How can a small helical protein hold on to a surface that is oily in some places and charged in others? That was the problem posed by FliS, a flagellar secretion chaperone from Piscirickettsiaceae, at a mostly helical site where aliphatic and aromatic side chains lay beside acidic ones. All structures and binding effects described here were predicted by computation, and none was measured.

The target sequence was: MGYAMQKQAQQYQNHFLETSVSEATPYKLVALLYENGIKHMKLMRLMIERKQIAAKTEQANRVTSILYGLKAGLDMELGGDVAANLDALYNYIIKQVLTASLNNDLVVLDEALGLLQDLQEAWSLMPESYQRLTAAEIKARQQVK

The starting design, a 70-residue minibinder, was: MVLSKLSSRARRLILLSIFAMILLFGNPEERPLMTEEEFREFVRKVEEKTGEKISEEELRELREMVFGEE

The predicted pose of the binder on its target:
């Protein structure tokens, strides 16, 4: 592939990524965060097993950043007790990831991983009609009250 | 704290999914959360994924959460 064609292909790839993120439904954004959080926890587990301490810490930081993003997306006023329970679960997962990183503890890490996997599974079982809702449609439904 | 001690894997997945739907769509007073057809498909998918059958009591509780009282 010539230089000009390769440069053009890179531009389309970057535009596609930007377009995909900007057009992603709220369902897809959360699903991506769960997927990536799980990926980094699995990498963190591998790094602990291989005694790669710096790489492990980097993966732990990426996991906690994702969980803070999930927490920031919660509407605590509108979601009431449900949002508070989910926020507490995210806090617990963060605590367990940090504890596992500090102590190189795979048992604690596997608990956190299992919880995030349970969240991903439950999220994926949402009816397709909900998965397709846009941010504007969700906002309109919330304002019916 | 949410624990792995929820009654069953199927119940846990359904409860977490319902919590997620309420949070995502933000109106805990609005019912139904889904149509009857969507509810049956949701239950079917959970049973298929977990390999466990949801009990009559669990199903009644879930229906009350989704469709409301009576």
């Amino acid at each position: 592939m010539g230089y000009a064609m390769q440069k053009q292909a890179q531009q389309y790839q970057n535009h596609f990524l930007e377009t995909s993120v900007s057009e992603a439904t709220p369902y897809k954004l959360v699903a991506l965060l769960y997927e990536n959080g799980i990926k980094h926890m699995k990498l963190m587990r591998l790094m602990i097993e291989r005694k790669q301490i710096a790489a492990k810490t980097e993966q732990a930081n990426r996991v906690t950043s994702i969980l803070y993003g999930l927490k920031a997306g919660l509407d605590m006023e509108l979601g009431g007790d449900v949002a508070a329970n989910l926020d507490a679960l995210y806090n617990y997962i963060i605590k367990q990831v940090l504890t596992a990183s500090l102590n190189n503890d795979l048992v604690v890490l596997d608990e956190a991983l299992g919880l995030l996997q349970d969240l991903q599974e439950a999220w994926s079982l949402m009816p397709e009609s909900y998965q397709r809702l846009t941010a504007a449609e969700i906002k309109a439904r919330q304002q019916v009250k | 704290m949410v624990l792995s001690k929820l009654s069953s894997r199927a119940r846990r997945l359904i409860l977490l999914s319902i919590f997620a739907m309420i949070l995502l769509f933000g109106n805990p007073e609005e019912r139904p959360l889904m149509t009857e057809e969507e509810f049956r498909e949701f239950v079917r998918k959970v049973e298929e994924k977990t390999g466990e059958k949801i009990s009559e009591e669990e199903l009644r509780e879930l229906r009350e959460m989704v469709f409301g009282e009576e």

The binder's first helix supplied most of the interface, assisted by a loop and a second helix. Each mutant was compared with the parent sequence, meaning the best design up to that point.

Ala20Phe, in the binder's first helix, was predicted to stabilize the complex. Alanine had reached only the target's Trp123, whereas phenylalanine also met Tyr34, Leu86, Leu119, Ala122 and Met126. The ring probably filled a hydrophobic pocket, although the whole binder shifted and other contacts changed too. This mutant became the parent sequence.

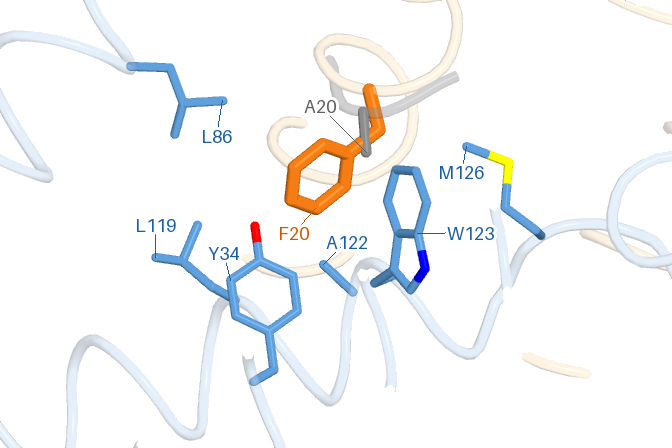
Ala20Phe is shown with the old side chain in gray, the new one in orange, and target residues Tyr34, Leu86, Leu119, Ala122, Trp123 and Met126 in blue. These views use one predicted model apiece and draw its polar contacts as dashes; the text counts only contacts that most of the models share.

With Leu13Ile, on the same helix, computed binding went up sharply. Isoleucine kept leucine's contacts with the target's Glu121 and Ala122 and added Asp118. Nearby, binder Arg9 gained a salt bridge to Asp118, and binder Arg12 reached target Leu115. Branching closer to the backbone may have seated this stretch more snugly. The mutation was carried forward.

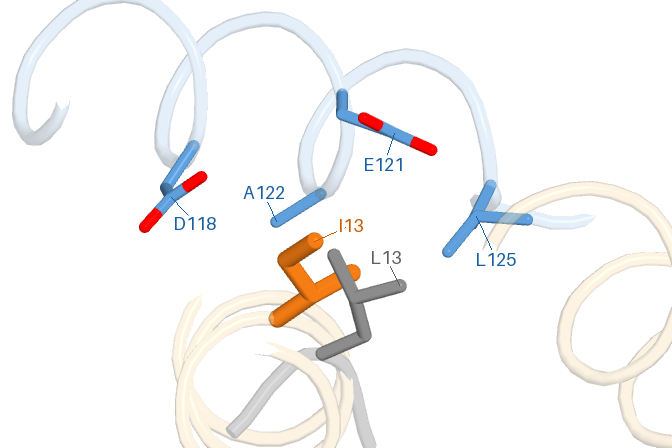
Leu13Ile is shown with target Asp118, Glu121, Ala122 and Leu125.

Leu33Phe, in the binder's loop, came out far behind in the prediction. Either residue made a backbone hydrogen bond to target Tyr130. Elsewhere, binder Leu24 lost that tyrosine and binder Met34 lost target Pro127, so the ring may have disturbed its surroundings. Leucine stayed.

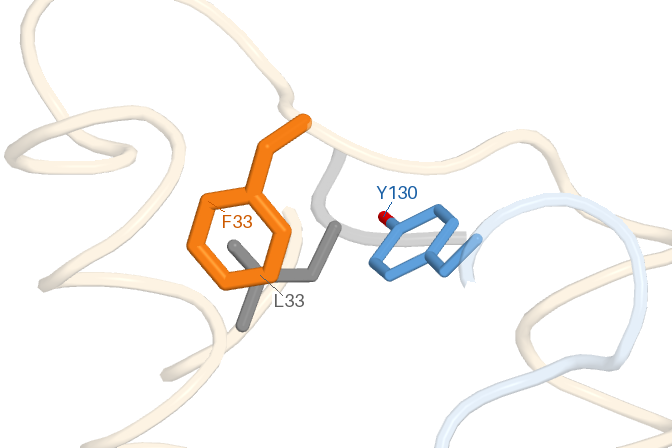
Leu33Phe appears beside target Tyr130.

Arg9Gln, in the first helix, left computed binding about the same. Salt bridges to the target's Asp118 and Glu121 gave way to a hydrogen bond with Asp118, suggesting that a neutral polar group could serve here. The parent sequence kept arginine.

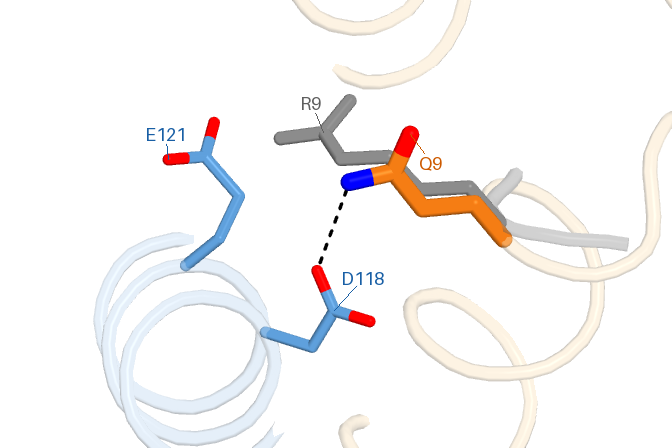
Arg9Gln is drawn with target Asp118 and Glu121.

Arg12His, one turn along, was predicted to weaken binding greatly. Arginine had rested against the target's Leu115 and Asp118 and formed a salt bridge with the latter, while histidine only grazed them. Being shorter and mostly uncharged, it probably could replace neither the reach nor the charge, and it was dropped.

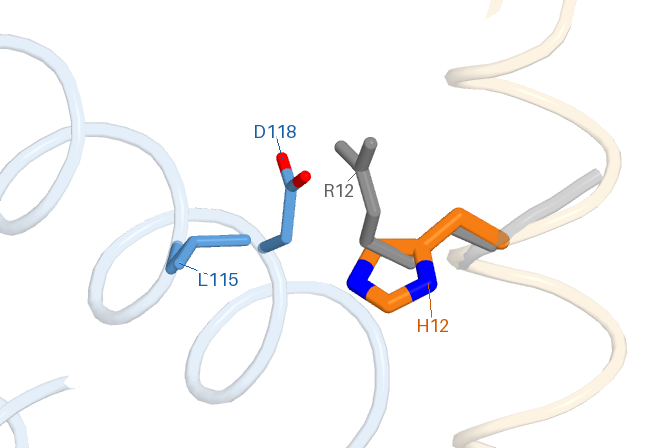
Arg12His is shown with target Leu115 and Asp118.

With Phe19Gln, also in the first helix, the modelled interaction got stronger. Both side chains leaned on target Val82, and the only changes elsewhere were losses, so the contacts did not explain the gain. Glutamine joined the parent sequence.

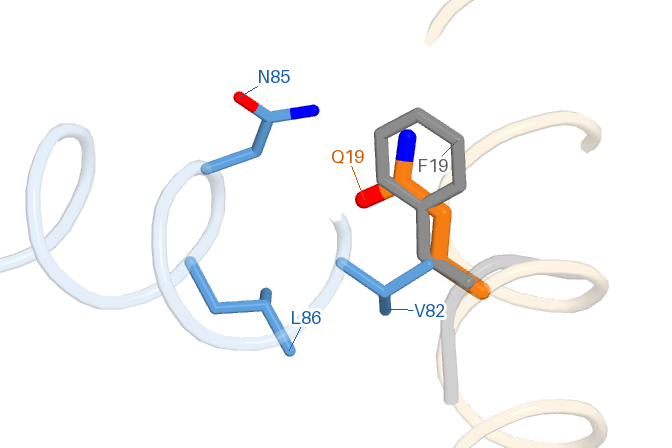
Phe19Gln appears with target Val82, Asn85 and Leu86.

Leu33Gln, back in the loop, was predicted to destabilize the complex severely and was set aside. The backbone hydrogen bond to target Tyr130 again survived, though binder Ile22 lost target Val82. Since an aromatic and a polar replacement had both fared badly, leucine may have helped shape the loop, but its direct contacts offered no explanation.

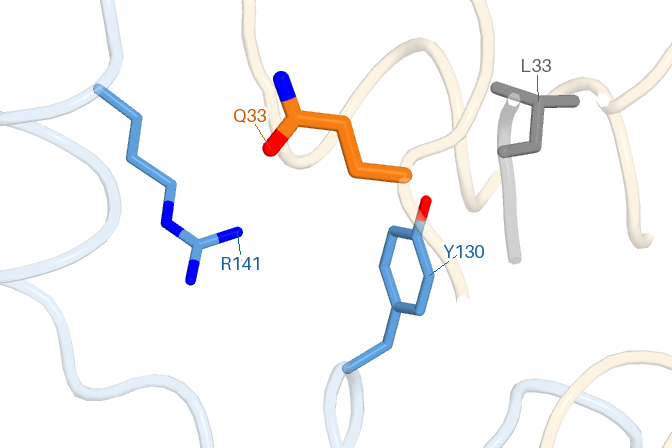
Leu33Gln is drawn with target Tyr130 and Arg141.

Leu24Gln, late in the first helix, came out roughly level in the prediction. Leucine had lain against the target's Met126, Tyr130 and Ile138, while glutamine merely brushed Trp123, Ile138 and Gln142. Close hydrophobic packing seemed dispensable here, but with nothing gained, leucine remained.

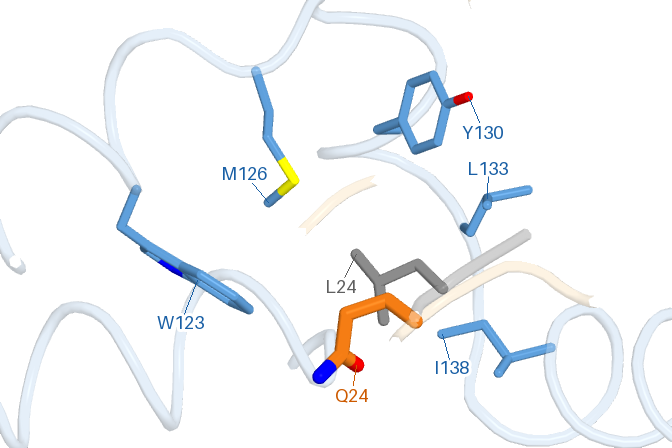
Leu24Gln is shown among target Trp123, Met126, Tyr130, Leu133 and Ile138.

Ser17Glu, in the middle of that helix, sent computed binding far down. Serine had nestled against target Ala122 and hydrogen-bonded to its backbone. Glutamate still touched Ala122, but extended to target Leu125 and bonded to the backbone of Met126 instead, while binder Phe20 lost Met126. A longer, charged side chain probably fitted poorly in such close quarters, and serine was retained.

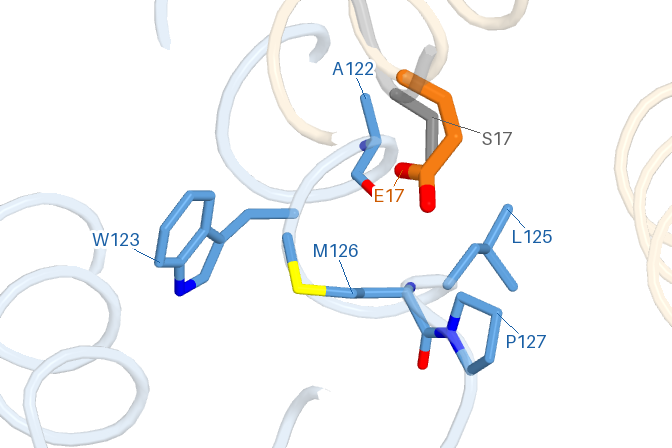
Ser17Glu appears with target Ala122, Trp123, Leu125, Met126 and Pro127.

Ser17Trp made the modelled interaction much weaker and was discarded. Tryptophan contacted the target's Ala122 and Leu125, trading serine's hydrogen bond for one to the Leu125 backbone, and binder Phe20 again lost target Met126. Both replacements suggested that extra bulk here disrupted the neighbouring packing, whatever new bond it brought.

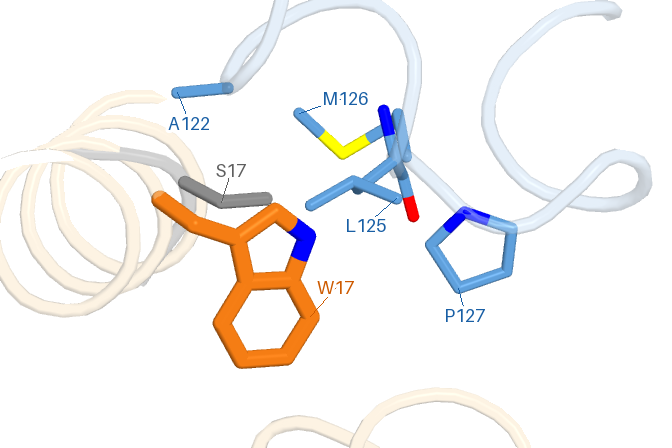
Ser17Trp is drawn with target Ala122, Leu125, Met126 and Pro127.

Lys45Met, in the second helix, was predicted to weaken binding. Lysine had hardly reached target Leu125, whereas methionine settled against it. Such a contact would ordinarily look favorable, so the interface did not account for the result. Lysine stayed.

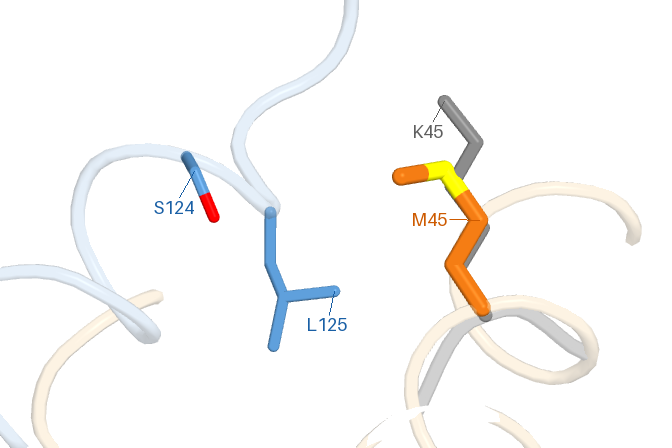
Lys45Met is shown beside target Ser124 and Leu125.

Glu38Leu, earlier in the second helix, fell far behind in the prediction and was not kept. Glutamate had rested on target Pro127 and hydrogen-bonded to Ser129. Leucine gave up both for a contact with target Tyr130, and binder Met34 also lost Pro127. The polar bond, which a leucine side chain cannot make, may have held this region in place.

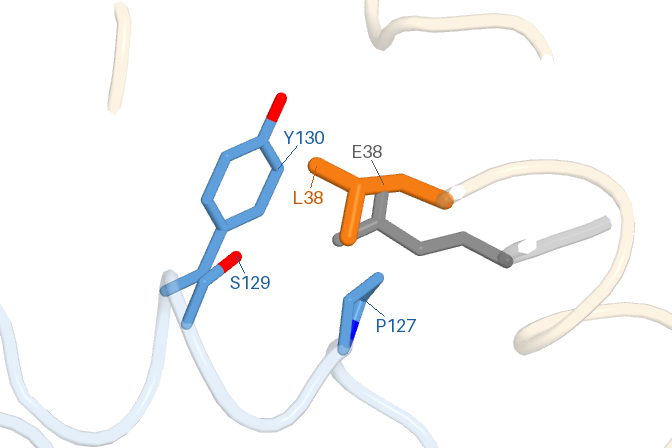
Glu38Leu appears with target Pro127, Ser129 and Tyr130.

Phe25Asp, at the end of the first helix, made no appreciable difference to computed binding. The ring's contact with target Tyr130 was exchanged for a salt bridge to target Arg141, while binder Arg31 came close to that same positive charge. Gains and losses may have cancelled, and the parent sequence kept phenylalanine.

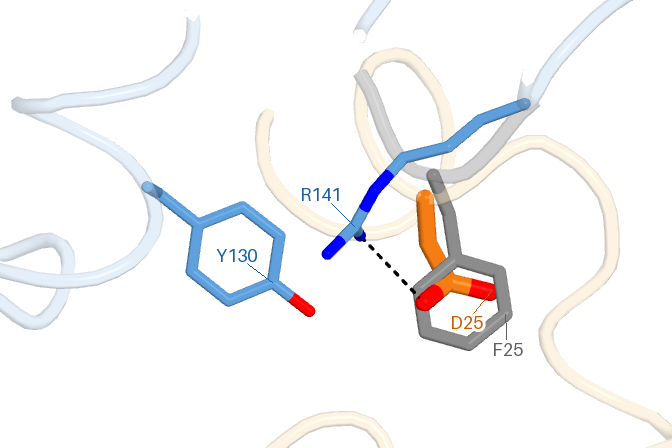
Phe25Asp is drawn with target Tyr130 and Arg141.

Phe20Tyr was predicted to destabilize the complex. Tyrosine preserved most of phenylalanine's pocket contacts and added a hydrogen bond to target Tyr34, but lost target Leu119. The new bond perhaps failed to repay the cost of burying a hydroxyl among hydrophobic groups. The mutation was dropped.

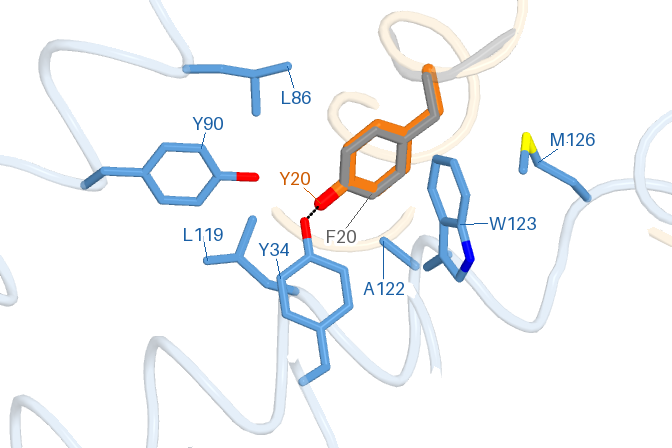
Phe20Tyr is shown with target Tyr34, Leu86, Tyr90, Leu119, Ala122, Trp123 and Met126.

With Phe20Ala, which restored the starting residue, computed binding went down. Of the target residues lining the pocket, only Trp123 remained in contact with this position. That agreed with the earlier comparison of these two side chains, and phenylalanine stayed.

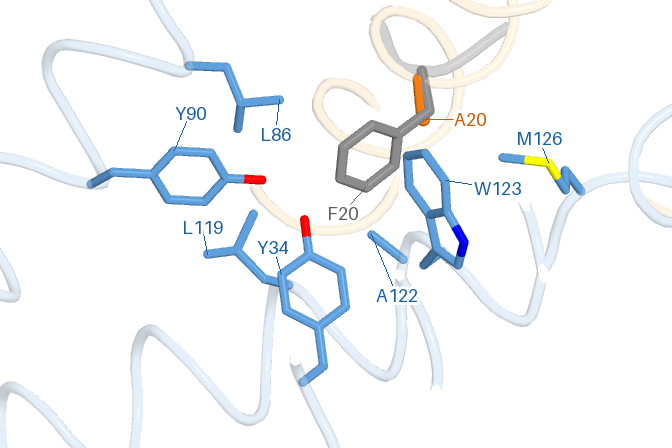
Phe20Ala appears with target Tyr34, Leu86, Tyr90, Leu119, Ala122, Trp123 and Met126.

Phe20Ile left the modelled interaction far weaker and was rejected. Like alanine, isoleucine reached only target Trp123, but now binder Leu24 also lost the target's Met126 and Tyr130, and binder Ile22 lost target Val82. Hydrophobicity alone was apparently insufficient, and the branched side chain may have crowded the entrance without filling the pocket.

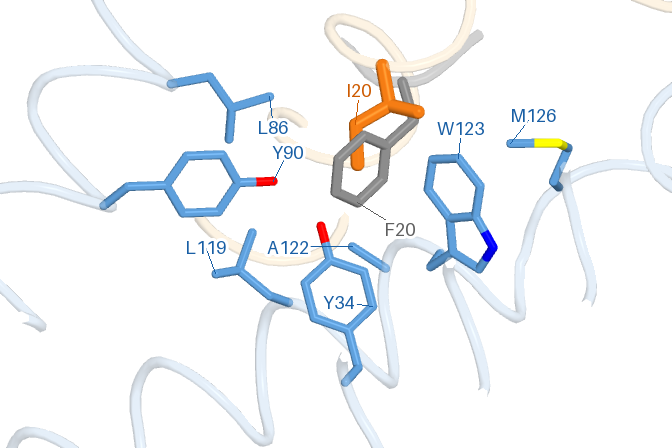
Phe20Ile is drawn with target Tyr34, Leu86, Tyr90, Leu119, Ala122, Trp123 and Met126.

The best design overall combined Leu13Ile, Phe19Gln and Ala20Phe. It came out far ahead of the starting design in the prediction, with a confidently modelled interface.

Its sequence was: MVLSKLSSRARRIILLSIQFMILLFGNPEERPLMTEEEFREFVRKVEEKTGEKISEEELRELREMVFGEE

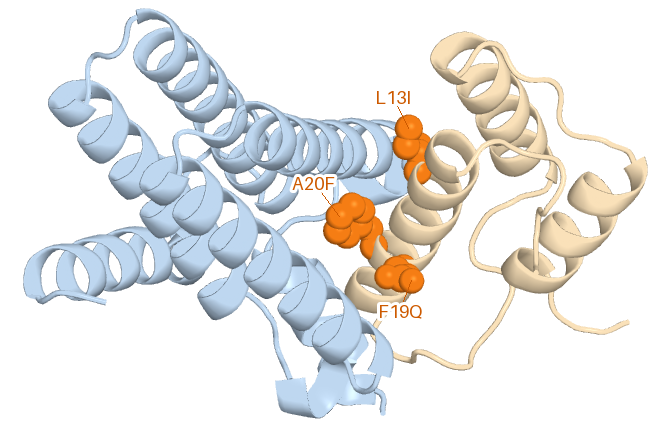
The whole final complex is shown with the target in pale blue, the binder in pale orange, and the side chains from Leu13Ile, Phe19Gln and Ala20Phe as orange spheres.

So what did this target want from a binder? Along the first helix, the predictions favored phenylalanine at position 20 for the pocket around target Trp123, a small serine at 17 bonded to the backbone of target Ala122, and isoleucine at 13 with arginine at 12 against target Asp118. In the second helix, they favored glutamate at 38, hydrogen-bonded to target Ser129. For less evident reasons, they also preferred the binder's Gln19, Leu33 and Lys45, while positions 9, 24 and 25 each tolerated the polar replacement tried.

The changes to avoid, by these predictions, were adding bulk at 17, giving up the salt bridge at 12 or the hydrogen bond at 38, replacing the loop leucine at 33, and offering the pocket a smaller, branched or hydroxyl-bearing side chain in place of the plain aromatic ring at 20.